User: A tryptophan stands out in this largely helical site on glucose 1-dehydrogenase 1 from Candidatus Nitrosocosmicus franklandus.

Target: MDMNIQQTSNESDNMAPSGKVAVVTGSSKGIGRAIALSFAKAESSEYSAIVINSRKIEEAEKVVEEIKSISKCEAIAISGDVAKEEDCIKLIEETVKKFNRIDVLVNNAGIQKEIPFTETTLQDWYNIISVDLTGPFVCSREAVKQMKLQKNPTGDV

Starting minibinder: PTDQEWGEMIVRSLPRNLLANAAFYSEEMARLIAERYVAIFRDNPVLEGIAKRNGEEIIRAARDAH

The two are predicted to dock like this:
Amino acid sequence: MDMNIQQTSNESDNMAPSGKVAVVTGSSKGIGRAIALSFAKAESSEYSAIVINSRKIEEAEKVVEEIKSISKCEAIAISGDVAKEEDCIKLIEETVKKFNRIDVLVNNAGIQKEIPFTETTLQDWYNIISVDLTGPFVCSREAVKQMKLQKNPTGDV
Amino acid sequence: PTDQEWGEMIVRSLPRNLLANAAFYSEEMARLIAERYVAIFRDNPVLEGIAKRNGEEIIRAARDAH
Repeated sequence: MDMNIQQTSNESDNMAPSGKVAVVTGSSKGIGRAIALSFAKAESSEYSAIVINSRKIEEAEKVVEEIKSISKCEAIAISGDVAKEEDCIKLIEETVKKFNRIDVLVNNAGIQKEIPFTETTLQDWYNIISVDLTGPFVCSREAVKQMKLQKNPTGDV
Repeated sequence: PTDQEWGEMIVRSLPRNLLANAAFYSEEMARLIAERYVAIFRDNPVLEGIAKRNGEEIIRAARDAH
């Protein structure tokens, strides 16, 4: 199948390249951190900025420093709890304020606590729904609202 | 992309996080979570259909983890 899009390394393809901006929720440790670092290690010019999110800003800032030490990507830390709608909105708003776009959202934050069904309290239920479903929904909604405004809307959620 | 295409992106992306966490859900919890996920799309039959299929995957993943 012939593609109309061609990727080359000649100088005509290097005119002021704009890399992607990625947001990874829950990215101060574990799989989220690994995803963020892999974006930073991607071929130069694919990602220009990576946003690290954690409930604890200090932990996110450590990953920001790691990214800066291994790549030329910009990186910032934005604290927030994806269980809170206002924090999801803030995360996307601050990303857009800083970088003027968002291209990739990884909804990585999750509750990793196994609870037998008969021992699951109503509070456990609300926590699971808020973090694992509602938060990703709100973050995705806000990211898509921004992606629809961008002239190259190739967003990935 | 059209509004429908953006909706399809969201309906397909939401279950990724749920699937990644499925090992932590009892099968009963996975069914309840899947119902809440599907309900987000109740007013759009195309998206609801996609959501129902994805919900079954989440339930199966939780069952298989236990």

How do they meet?

Reply: The binder's second helix covers that tryptophan, Trp125, while its first runs from Lys148 past Phe137 to Asp132. Here, residues numbered above 100 are the target's, and the rest are the binder's. All structures and outcomes are computed rather than measured, so real binding may differ. Each step starts from the incumbent, the best design so far.

User: What happens with Asp3 to Tyr and Phe24 to Asn?

Reply: The pair is predicted to diminish binding sharply. In the incumbent, Asp3 forms a salt bridge with Lys148, and Phe24 lies against the Gln112 to Glu114 loop. The variant cannot be placed reliably, perhaps because both ends of helix 1 lose their hold.

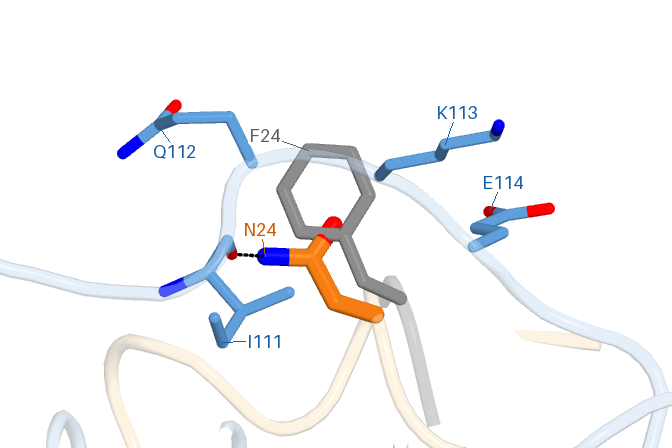
Phe24 (gray) to Asn (orange), with target residues Ile111 to Glu114 in blue. Here and below, any dashes link polar atoms that lie close in one sampled model; the discussion ignores those that don't recur across predictions.

User: And Ser13 to Thr with Glu28 to Trp?

Reply: The calculation strongly disfavors them. Ser13 normally meets Val157, and Glu28 meets Phe117. Larger side chains may not fit, but no dependable complex emerges to show it.

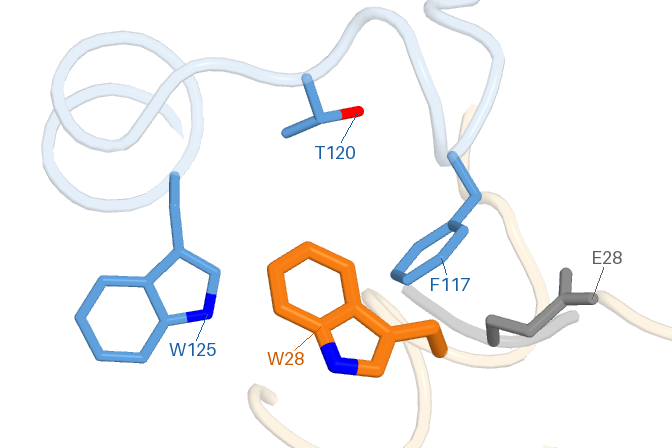
Glu28 to Trp, near target Phe117, Thr120 and Trp125.

User: Tyr25 to Val and Arg36 to Ala?

Reply: Predicted binding diminishes greatly. In the loop after helix 1, valine cannot supply tyrosine's hydrogen bond to Asp132. On helix 2, arginine lies along Trp125 and Ile129, whereas alanine only grazes Ile129 and Leu133. Either loss could be responsible.

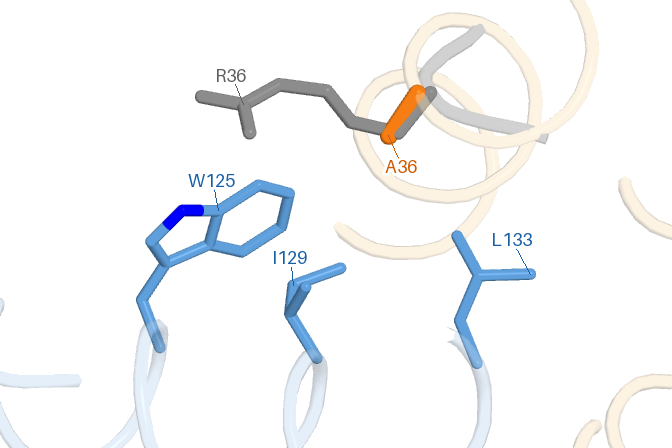
Arg36 to Ala, beside target Trp125, Ile129 and Leu133.

User: What about Phe24 to Tyr with Arg36 to Glu?

Reply: This step is predicted to boost binding and becomes the incumbent. Tyrosine keeps a ring against Gln112 and Lys113, and glutamate, despite the reversed charge, still rests on Trp125 and Ile129. Ile10 also gains contact with Phe137. Neither change can be credited alone.

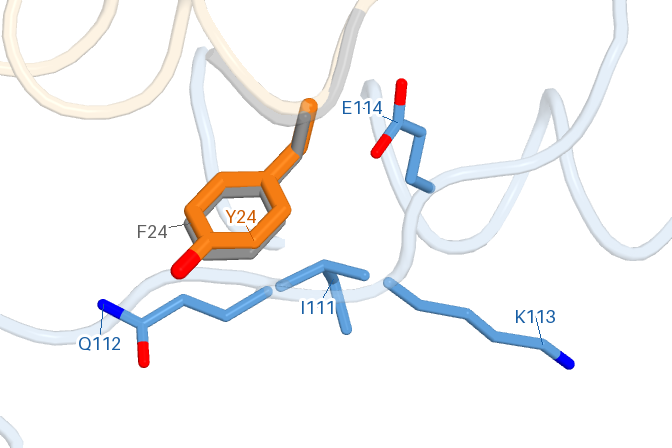
Phe24 to Tyr, by target Gln112, Lys113 and Glu114.

User: Leu14 to Thr and Tyr24 to His?

Reply: They are heavily disfavored by the calculation. Leu14, in helix 1, covers Pro136 and Phe137, but threonine reaches only Phe137. Histidine leaves Lys113 and hydrogen-bonds to Glu114. The new polar contacts apparently cannot repay the lost packing.

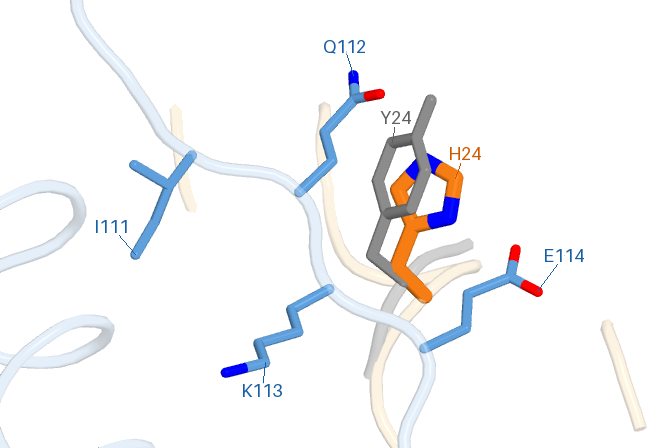
Tyr24 to His, alongside target Gln112, Lys113 and Glu114.

User: How do Arg42 to Glu, Asn54 to Leu and Glu56 to Gln fare?

Reply: The calculation favors them, and all three carry forward. These loop and helix 3 positions have no lasting target contact before or after. Asn17 and Asn21 gain hydrogen bonds to the backbone of Ala109 and Ile111, respectively, so the benefit may be indirect.

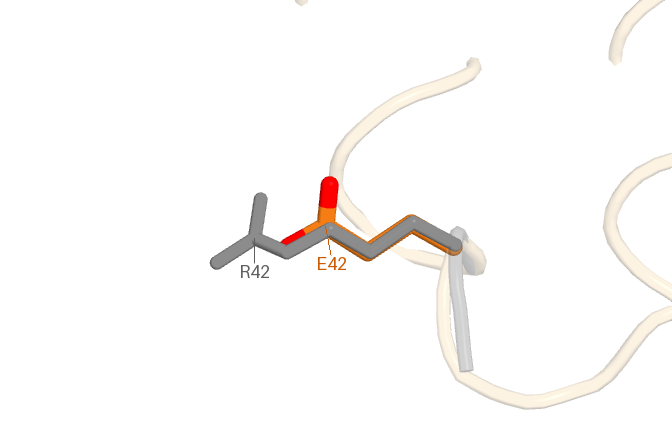
Arg42 to Glu, with no target residue nearby.

User: Asp3 to Glu, Tyr24 to Phe and Glu36 to Leu?

Reply: Together they are predicted to diminish binding. Each keeps its partners, including the Lys148 salt bridge. The cost may lie elsewhere, as Ile10 leaves Phe137 and Ser140, and Asn21 loses its bond to Ile111.

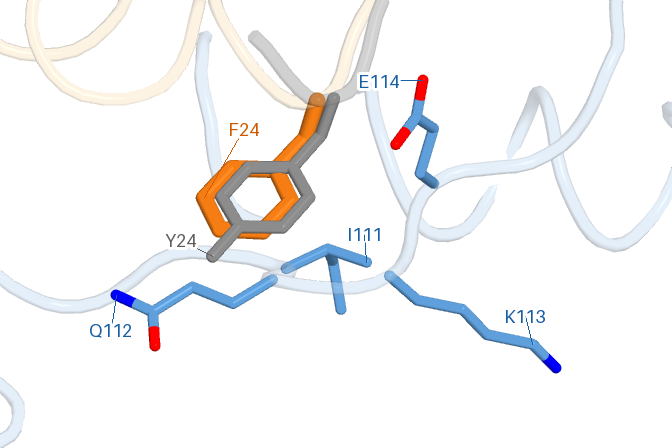
Tyr24 to Phe, near target Ile111 to Glu114.

User: And Pro15 to Ala with Glu48 to Lys?

Reply: A boost in binding is predicted, so both join the incumbent. Neither position holds the target before or after, and the bonds to Ala109 and Ile111 disappear, so contacts do not explain the gain. Removing a proline may steady helix 1, though Lys48 could also contribute.

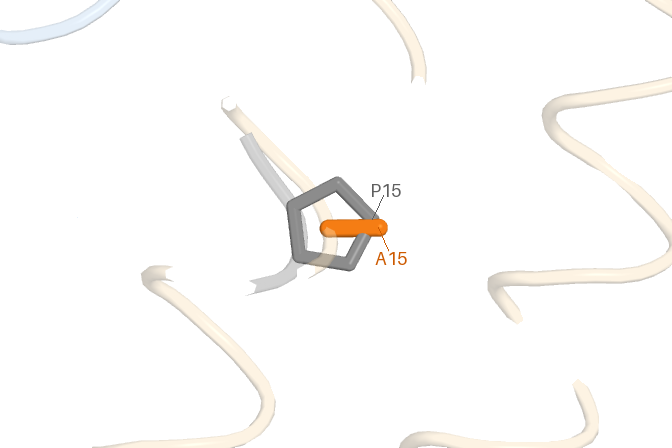
Pro15 to Ala, with no target residue in range.

User: Trp6 to Glu, Leu14 to Trp and Ile33 to Val?

Reply: The calculation strongly disfavors this step, and finds no trustworthy arrangement. Trp6 ordinarily spreads over Val144, Met147, Lys148 and the Pro153 loop, a largely nonpolar patch that probably suits glutamate poorly. Tryptophan at 14 may crowd Pro136 and Phe137, while valine offers Trp125 less surface.

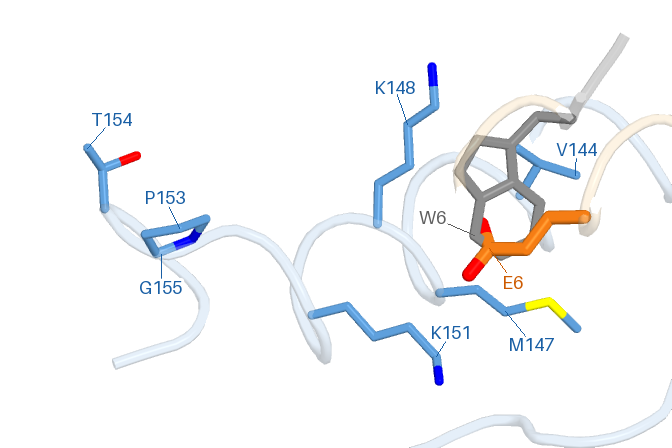
Trp6 to Glu, among target Val144, Met147, Lys148 and Pro153.

User: Pro1 to Leu, Asn17 to Ser and Leu32 to Val?

Reply: Binding is predicted to diminish. Position 1 still skims Pro153 and position 32 still meets Trp125, but position 17 switches its hydrogen bond from the backbone of Asp132 to that of Asn107. Met29 moves from Phe117 and Thr120 toward Ile128 and Ile129, suggesting a less suitable fit.

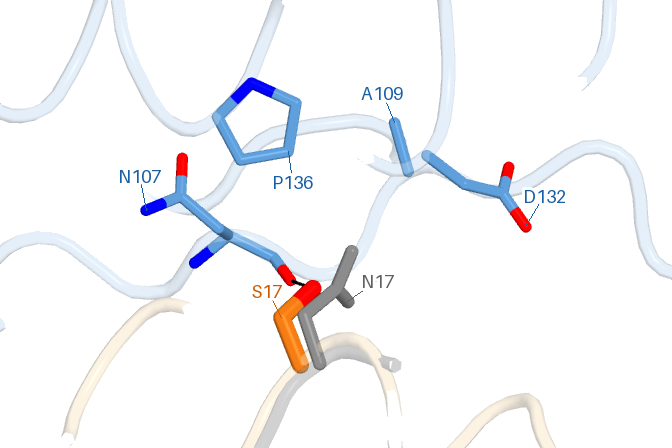
Asn17 to Ser, near target Asn107, Ala109 and Asp132.

User: What of Leu18 to Gln with Asn21 to Asp?

Reply: They are predicted to diminish binding steeply. Leu18 sits snugly against Asp132 and Leu133, which glutamine hardly reaches. Asp21 bonds to the Ile111 backbone but brings a negative charge beside Asp132. Lost packing and repulsion are both plausible causes.

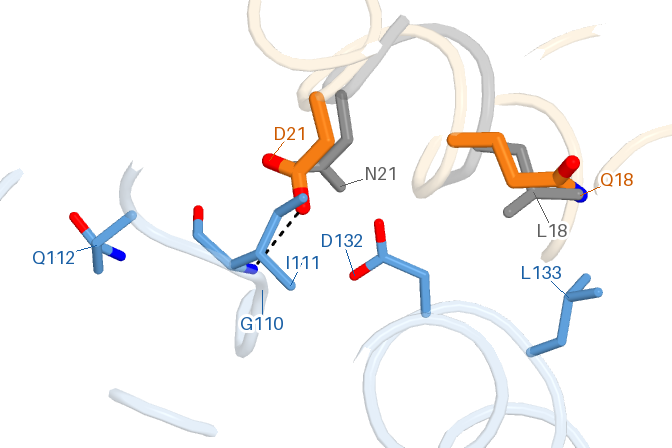
Asn21 to Asp and Leu18 to Gln, by target Ile111, Asp132 and Leu133.

User: Pro1 to Ser and Met29 to Leu?

Reply: Predicted binding is about level, and the incumbent stays. Serine gives up a faint touch on Pro153. Leucine leaves Phe117 and Thr120 but keeps Trp125, which may be the contact that matters more.

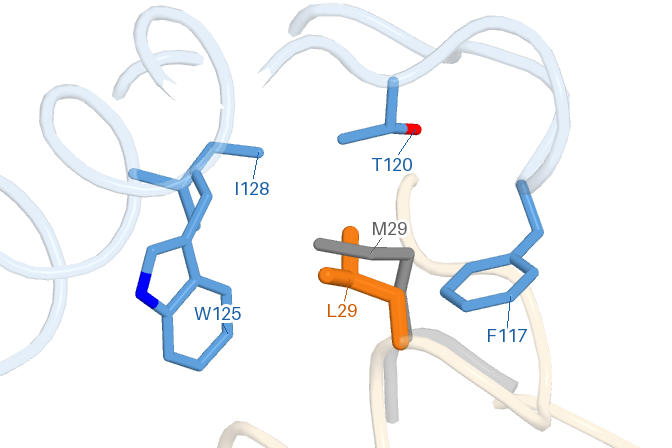
Met29 to Leu, with target Phe117, Thr120 and Trp125.

User: Glu42 to Arg and Val46 to Glu?

Reply: The calculation has no real preference, so neither is kept. Old and new side chains alike stay clear of the target.

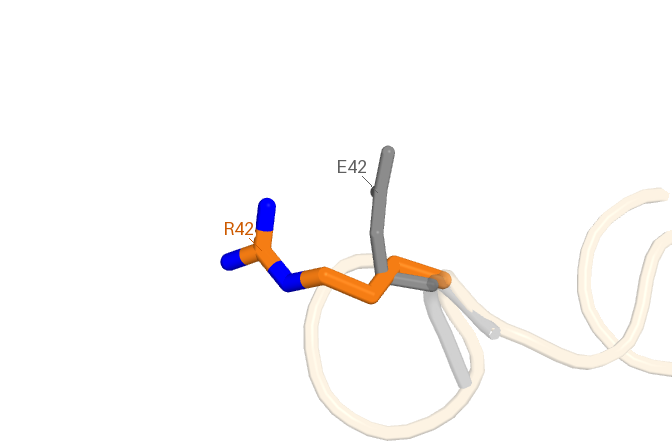
Glu42 to Arg, with no target residue close by.

User: How about Asn17 to Leu and Leu18 to Trp?

Reply: That pair is strongly disfavored by the calculation. Leu17 trades the hydrogen bond to the Asp132 backbone for contact with Asn107 and Pro136. Trp18 bonds to that backbone and retains Leu133, but Tyr24 loses Lys113 and His66 loses Glu114. The added bulk may shift the binder.

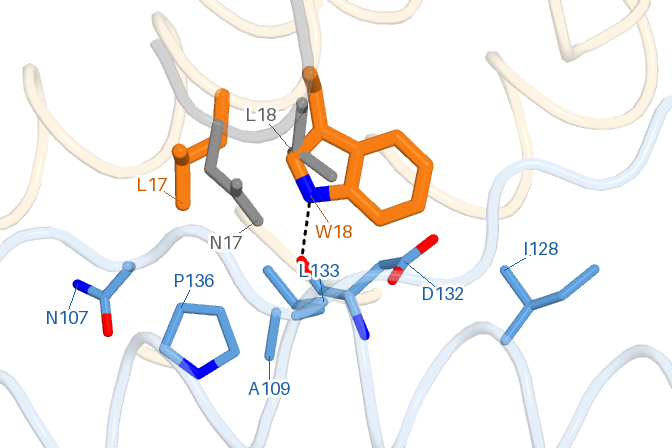
Leu18 to Trp and Asn17 to Leu, near target Asn107, Asp132, Leu133 and Pro136.

User: Glu36 to Arg, Val46 to Glu and Lys48 to Glu?

Reply: Expected binding hardly moves, and the incumbent stands. Arginine covers Trp125 and Ile129 as glutamate does, suggesting that the charge at 36 matters little. Both helix 3 positions remain off the interface.

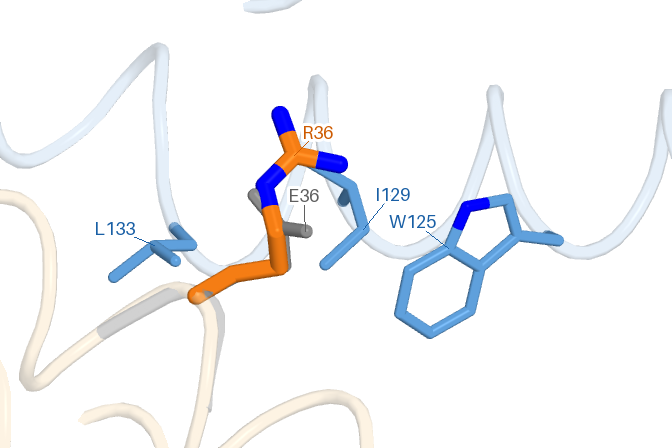
Glu36 to Arg, beside target Trp125, Ile129 and Leu133.

User: Met29 to Pro with Ile33 to Thr?

Reply: These are predicted to diminish binding severely, leaving the binder's placement uncertain. Both original residues press against Trp125. Proline probably distorts helix 2, and threonine is a smaller, more polar partner for the ring.

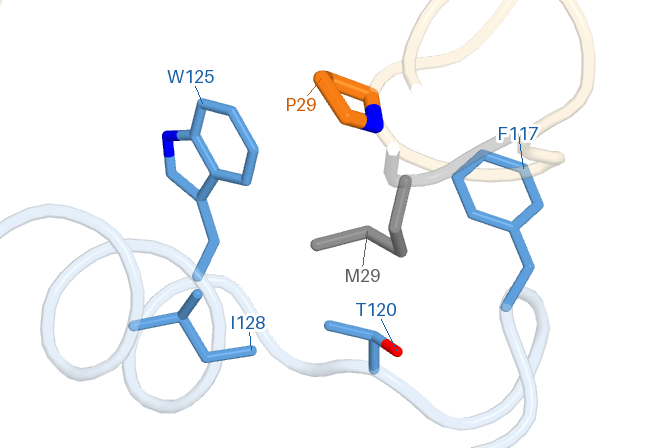
Met29 to Pro, overlaid on the incumbent's pose, by target Phe117, Thr120 and Trp125.

User: Tyr24 to Phe and His66 to Met?

Reply: The calculation rates this about even, so neither carries forward. Phenylalanine covers the same Gln112 to Glu114 stretch, while the terminal methionine drops histidine's hydrogen bond to Glu114. Neither that bond nor the tyrosine hydroxyl seems essential.

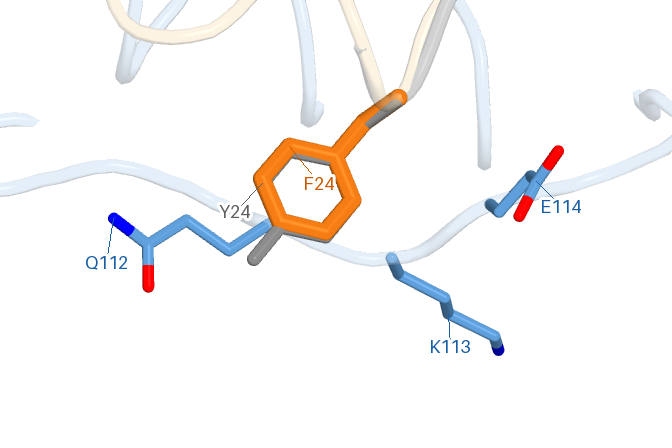
Tyr24 to Phe, with target Gln112, Lys113 and Glu114.

User: Arg16 to Gln and Leu18 to Asn?

Reply: Predicted binding is greatly diminished. Glutamine loses arginine's hydrogen bond to the Val157 backbone. Asparagine bonds to the Asp132 backbone but abandons Leu133, again hinting that position 18 needs a nonpolar side chain of leucine's size.

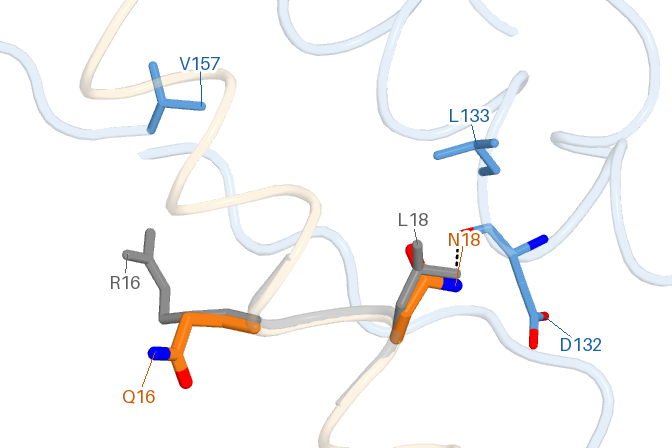
Leu18 to Asn and Arg16 to Gln, near target Asp132, Leu133 and Val157.

User: And Asn21 to Gly with Glu36 to Arg?

Reply: Computed binding is essentially unchanged, and the incumbent remains. Asn21 only brushes Gly110, Gln112 and Asp132, so glycine probably has little to lose. Arginine again preserves contact with Trp125 and Ile129.

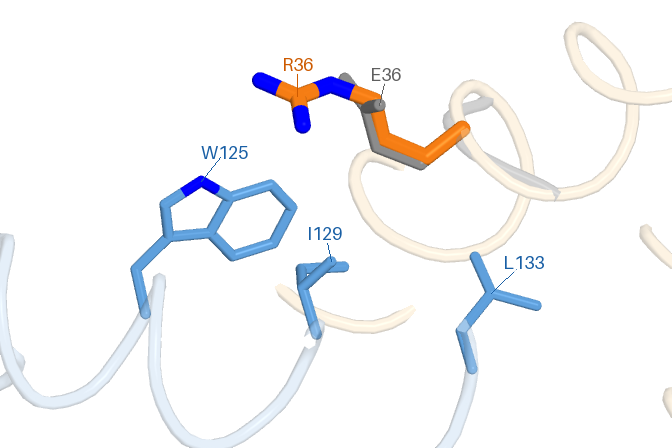
Glu36 to Arg, by target Trp125, Ile129 and Leu133.

User: Which design comes out best?

Reply: The calculation strongly favors this one over the start: PTDQEWGEMIVRSLARNLLANAAYYSEEMARLIAEEYVAIFEDNPVLKGIAKRLGQEIIRAARDAH

It carries Pro15 to Ala, Phe24 to Tyr, Arg36 to Glu, Arg42 to Glu, Glu48 to Lys, Asn54 to Leu and Glu56 to Gln, and its interface is confidently predicted. Among these positions, only 24 and 36 touch the target.

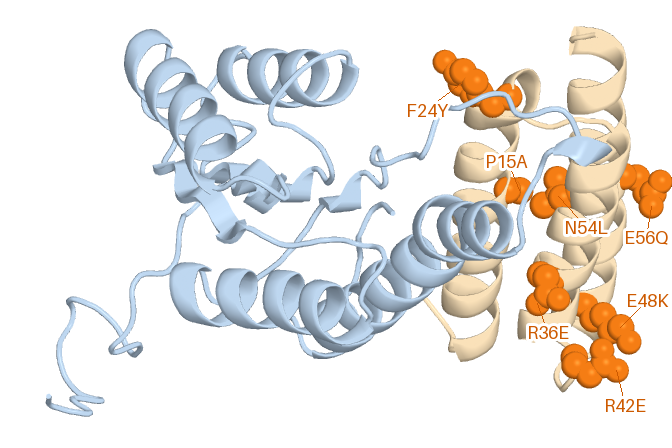
The whole complex, with the target pale blue, the binder pale orange and changed side chains as orange spheres.

User: So what does this target want from a binder?

Reply: The predictions favor broad nonpolar coverage, though grouped changes make each residue's role an inference. Helix 1 supplies Trp6 against Val144 and Met147, Leu14 against Pro136 and Phe137, Leu18 against Leu133, and tyrosine or phenylalanine at 24 against the Gln112 loop. Helix 2 surrounds Trp125 with methionine or leucine at 29, Leu32, Ile33, and glutamate or arginine at 36.

The favored designs also keep polar anchors: Asp3 pairs with Lys148, Arg16 bonds to the Val157 backbone, and Asn17 and Tyr25 bond to Asp132. Positions away from the interface can offer further predicted gains.

The predictions disfavor combinations that make the central leucines polar or bulky, put proline in helix 2, or set an acid beside Asp132, even when new hydrogen bonds form.